Mutants of an antibody Fv against a BrnT family toxin

The target was a BrnT family toxin from Alphaproteobacteria. Its site spanned helices, strands and loops, with both aromatic and charged side chains.

Target sequence: MTESLTHLFAGISEFGWNPPKRESNLIDHKIDFAHVRQIFDGYIFVRRSDRHGEIRYQIFGYLEGREVAVACTIRGTFCHIISARRARKDERRKYYDRL

Starting Fv: VH: EVQLVESGGGLVQPGGSLRLSCAASGFTFSIFKMNWVRQAPGKGLEWVGEIRAKPLSYTTHYAESVKGRFTISRDDSKNSLYLQMNSLKTEDTAVYYCARLRPPAIKRGKPYYESDPWGQGTTVTVSS VL: DIVMTQTPLSLSVTPGQPASISCKSSQSLVDDFGTTTLNWVLQKPGQSPQRLIYEVSNRISGVPDRFSGSGSGTDFTLKISRVEAEDVGVYYCMQNRKLITFGQGTKLEIK

Every structure and binding outcome here was computed, and nothing was measured. Numbering is sequential along each chain, and residues with no chain label belong to the target. Each mutant was built on the best design so far and compared with it.

1. Heavy-chain Ser57Asp changed a CDR-H2 serine that had no steady target contact. Predicted binding was stronger, and the mutation was kept. The aspartate only grazed Arg93, but its negative charge probably suited that arginine, which lay close to the like charge of heavy-chain Arg52.

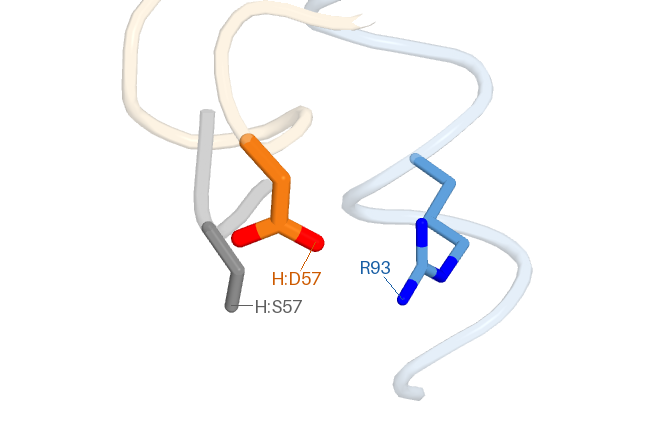
Heavy-chain Ser57Asp with target Arg93, showing the old side chain in gray, the new one in orange and the target in blue. These views use one predicted model apiece and draw its polar contacts as dashes; the discussion ignores those that don't recur across predictions.

2. Light-chain Thr37Ala shortened a CDR-L1 residue that brushed Arg98. Predicted binding was about the same, so the threonine stayed. The alanine had no steady contact, suggesting that the light touch had contributed little.

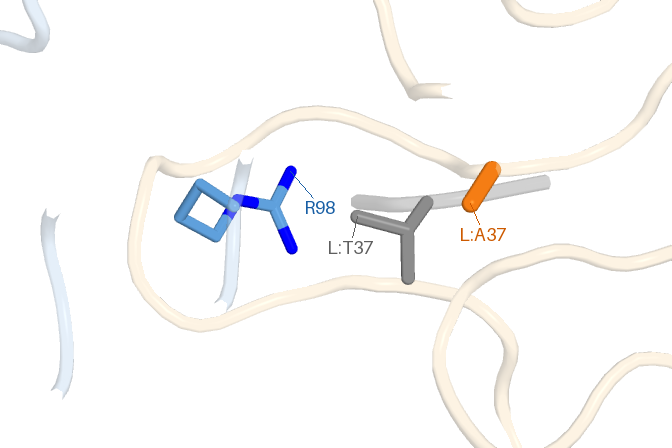
Light-chain Thr37Ala with target Arg98.

3. Heavy-chain Arg108Tyr/Tyr113Trp altered CDR-H3, where the arginine made a backbone hydrogen bond with Phe40 and the tyrosine grazed His7. The pair left predicted binding essentially unchanged and was dropped. The new tyrosine kept the bond, which needs no particular side chain, and rested against Asp41. The tryptophan found no steady partner.

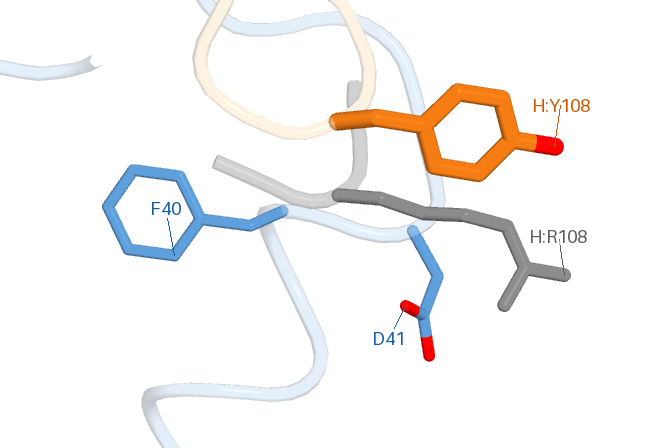
Heavy-chain Arg108Tyr with target Phe40 and Asp41.

4. Heavy-chain Lys107Phe/light-chain Thr36Asn replaced a CDR-H3 lysine that skimmed Phe40, Asp41 and Gly42, and a CDR-L1 threonine without steady contact. Predicted binding was weaker. The phenylalanine packed against Gly42 and Tyr43, and neighbouring backbone hydrogen bonds formed, but heavy-chain Ala105 lost Tyr43 and light-chain Glu55 lost its hydrogen bond to Ser4. The ring may have shifted the loop, although neither mutation was tried alone.

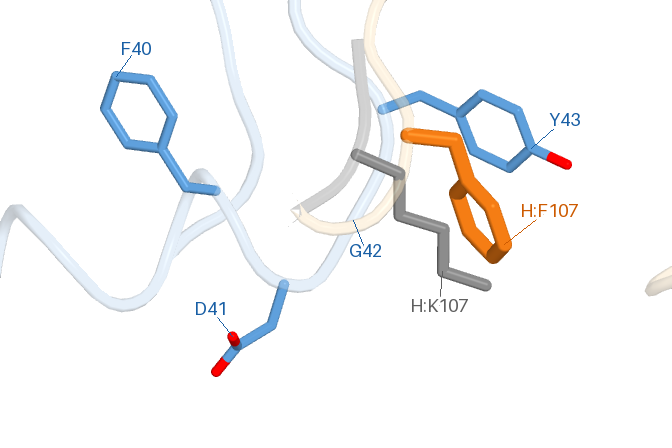
Heavy-chain Lys107Phe with target Phe40, Asp41, Gly42 and Tyr43.

5. Heavy-chain Pro55Phe/Glu114Ala exchanged a CDR-H2 proline lying against Tyr96 and a CDR-H3 glutamate hydrogen-bonded to Tyr43. This mutant was predicted to bind more weakly. The phenylalanine reached Arg92 and Arg93 as well as Tyr96, while the alanine gave up the hydrogen bond. That loss may have outweighed the added packing, or the ring may have fitted poorly.

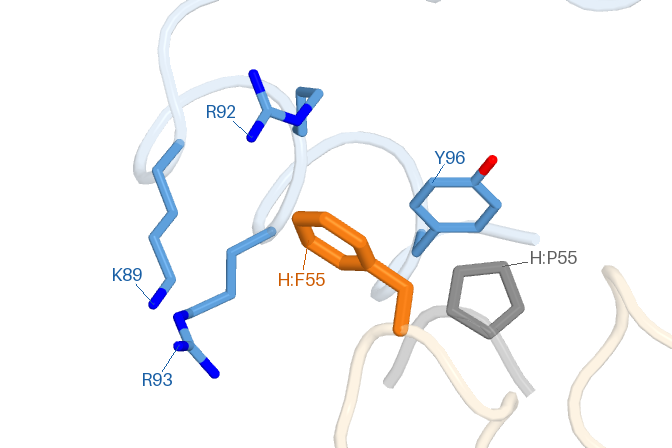
Heavy-chain Pro55Phe with target Lys89, Arg92, Arg93 and Tyr96.

6. Heavy-chain Pro55Ser changed only that proline on Tyr96. Predicted binding weakened. The serine still lay against Tyr96, so the contacts did not explain the result; a small polar side chain may cover the ring less well.

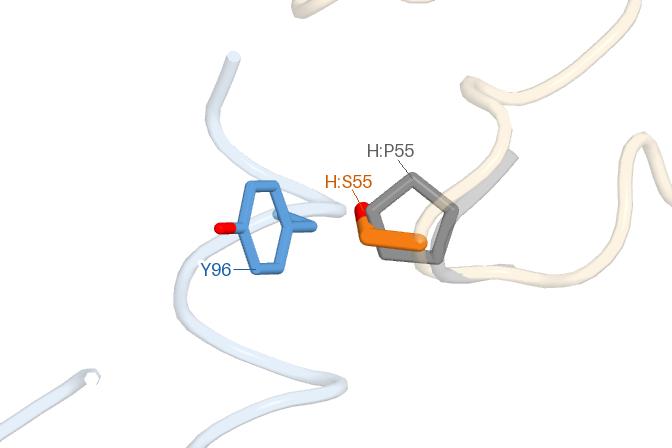
Heavy-chain Pro55Ser with target Tyr96.

7. Light-chain Phe33Asp replaced a CDR-L1 ring nestled among Phe45, Phe60, Lys94 and Arg98. The result was weaker predicted binding. The aspartate touched Phe45 and Arg47 and formed a salt bridge with Arg98, but no longer reached Phe60 or Lys94. The charge pair apparently could not repay the lost aromatic packing.

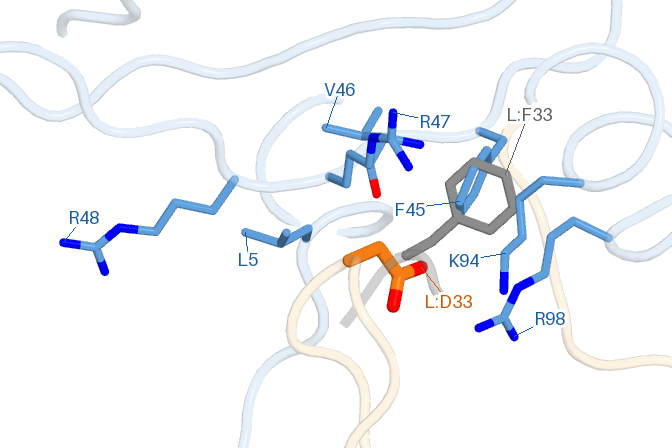
Light-chain Phe33Asp with target residues including Phe45, Arg47, Lys94 and Arg98.

8. Heavy-chain Leu56Thr altered a CDR-H2 leucine lying across Arg93, Tyr96 and Asp97. Predicted binding came out weaker. The threonine retained only Arg93 and was probably too short to span this face of the helix.

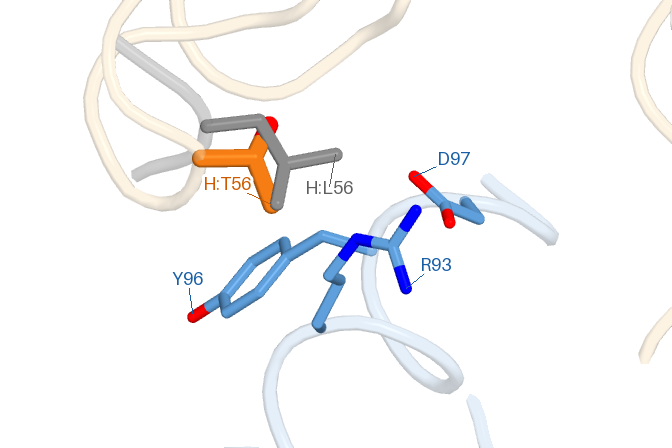
Heavy-chain Leu56Thr with target Arg93, Tyr96 and Asp97.

9. Heavy-chain Pro111Ile/light-chain Thr35Val changed a CDR-H3 proline resting on Ala10 and a CDR-L1 threonine that grazed Arg98. Predicted binding strengthened, and both mutations were carried forward. The isoleucine covered His7 as well as Ala10, whereas the valine had no steady contact in this model. Heavy-chain Arg102 gained packing with Tyr43, and heavy-chain Pro103 with Phe45 and Leu99, though the backbone bond to Phe40 was lost. Broader nonpolar contact was a plausible cause, but the two mutations' shares could not be separated.

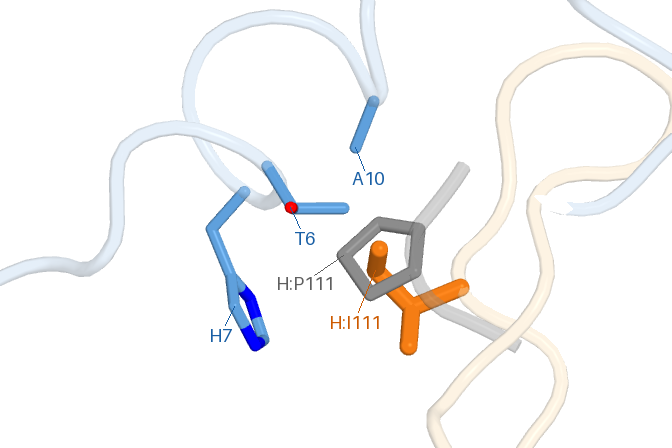
Heavy-chain Pro111Ile with target Thr6, His7 and Ala10.

10. Heavy-chain Ile106Ser replaced a CDR-H3 isoleucine that sat among Thr6, Phe9, Ala10 and Ile44 and made a backbone hydrogen bond with Gly42. Binding was predicted to be weaker. Of those partners the serine kept only Thr6, and heavy-chain Ile111 lost Ala10. This largely nonpolar patch seemed to need a bulky hydrophobic side chain.

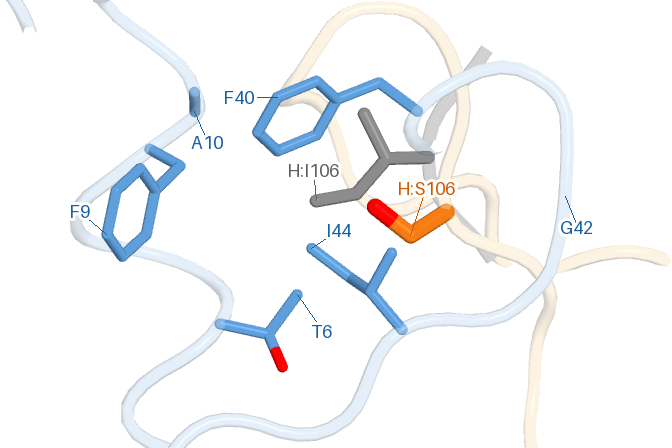
Heavy-chain Ile106Ser with target Thr6, Phe9, Ala10, Phe40, Gly42 and Ile44.

11. Heavy-chain Arg102Lys swapped one basic residue for another where CDR-H3 met Tyr43. The mutant had stronger predicted binding and became the best design so far. The lysine also lay against Tyr43, and the only other change was the loss of the hydrogen bond between light-chain Glu55 and Ser4. The contacts offered no explanation for the gain.

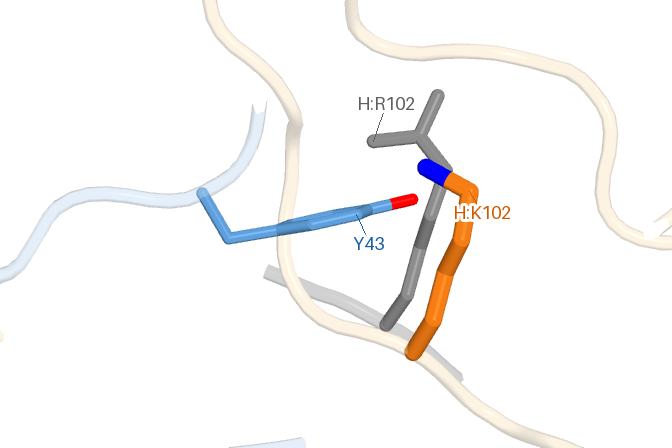
Heavy-chain Arg102Lys with target Tyr43.

12. Heavy-chain Pro103Ser changed a CDR-H3 proline surrounded by Tyr43, Phe45, Arg98 and Leu99. Predicted binding was far weaker. The serine packed against Arg98 and hydrogen-bonded to its backbone but lost the other three partners. Heavy-chain Lys102 also left Tyr43, and heavy-chain Asp57 lost the salt bridge it had by then formed with Arg93. The proline probably both filled a hydrophobic hollow and held the loop in shape.

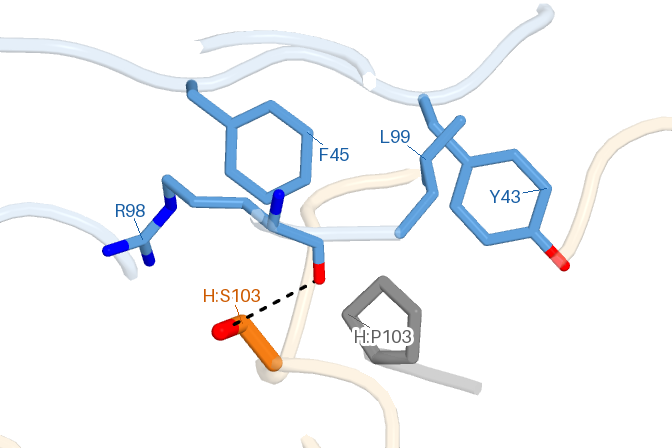
Heavy-chain Pro103Ser with target Tyr43, Phe45, Arg98 and Leu99.

13. Light-chain Asp32Pro replaced a CDR-L1 aspartate salt-bridged to Lys94. Predicted binding held roughly level, and the mutation was not kept. The proline made no steady contact, while heavy-chain Arg108 gained a hydrogen bond from its backbone to Asp41. The bridge was perhaps worth little, or its loss was offset.

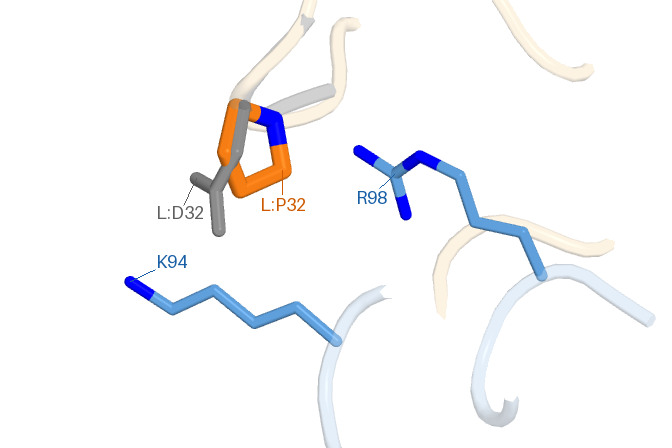
Light-chain Asp32Pro with target Lys94 and Arg98.

14. Heavy-chain Ile106Lys/light-chain Phe33Tyr altered the isoleucine, now against Phe40 and Ile44, and the phenylalanine, now against Phe45, Val46, Arg47, Phe60 and Arg98. Together they made predicted binding much weaker. The lysine touched Phe9 and Phe40 and hydrogen-bonded to the Phe9 backbone, but lost Ile44. The tyrosine met Phe45, Lys94 and Arg98 and no longer reached Val46, Arg47 or Phe60. Either the charge or the hydroxyl could have been costly in nonpolar surroundings.

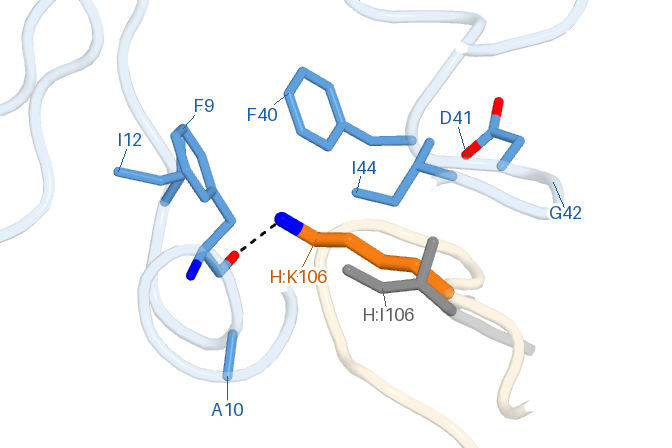
Heavy-chain Ile106Lys with target residues including Phe9, Phe40, Gly42 and Ile44.

15. Heavy-chain Pro55Gln/light-chain Asp31Val changed the proline on Tyr96 and a CDR-L1 aspartate salt-bridged to Arg98. Predicted binding was comparable, and neither mutation was retained. Both new residues packed against the same partners as before, without the salt bridge. Glutamine may cover Tyr96 better than serine, though opposing effects of the two mutations could also have cancelled.

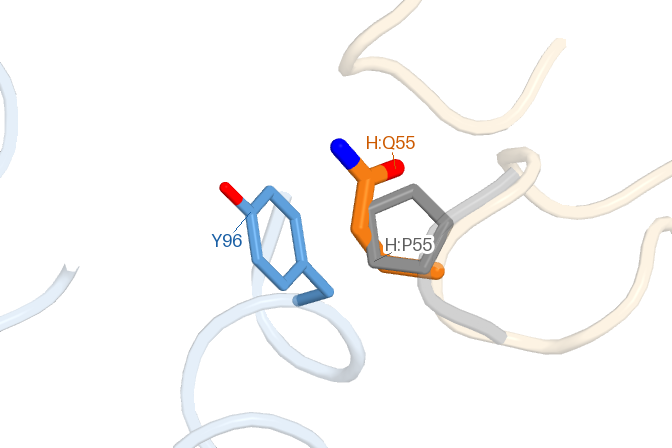
Heavy-chain Pro55Gln with target Tyr96.

The best design overall was mutant 11, carrying heavy-chain Ser57Asp/Arg102Lys/Pro111Ile and light-chain Thr35Val. Its predicted binding was far stronger than that of the starting Fv, and its interface was modelled with confidence.

Final Fv: VH: EVQLVESGGGLVQPGGSLRLSCAASGFTFSIFKMNWVRQAPGKGLEWVGEIRAKPLDYTTHYAESVKGRFTISRDDSKNSLYLQMNSLKTEDTAVYYCARLKPPAIKRGKIYYESDPWGQGTTVTVSS VL: DIVMTQTPLSLSVTPGQPASISCKSSQSLVDDFGVTTLNWVLQKPGQSPQRLIYEVSNRISGVPDRFSGSGSGTDFTLKISRVEAEDVGVYYCMQNRKLITFGQGTKLEIK

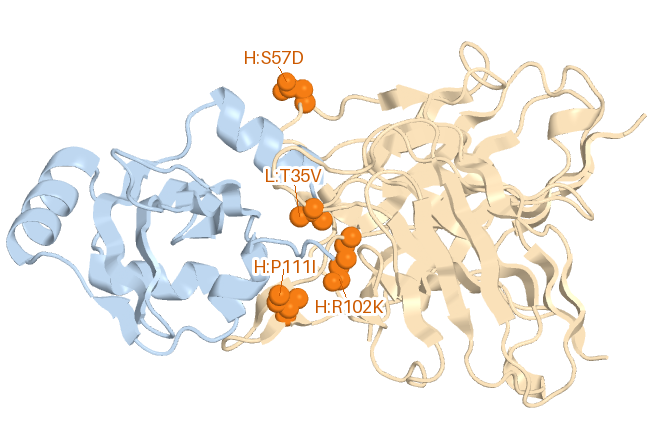
The whole final complex, with the target in pale blue, the Fv in pale orange and side chains that differ from the start as orange spheres.

Against this target, the predictions favored a hydrophobic core: proline at heavy-chain 103 among Tyr43, Phe45, Arg98 and Leu99, isoleucine at heavy-chain 106 against Phe40 and Ile44, and phenylalanine at light-chain 33 against Phe45 and Phe60. Along the helix bearing Arg93 and Tyr96, they favored leucine at heavy-chain 56, an acidic residue at heavy-chain 57, and proline over serine at heavy-chain 55. They also preferred lysine to arginine at heavy-chain 102 and, as a pair, isoleucine at heavy-chain 111 and valine at light-chain 35, both near the target's N-terminus. The salt bridges from light-chain Asp31 and Asp32 each appeared more dispensable. The changes to avoid were polar or charged replacements in the core, which weakened predicted binding even when they added a hydrogen bond or salt bridge.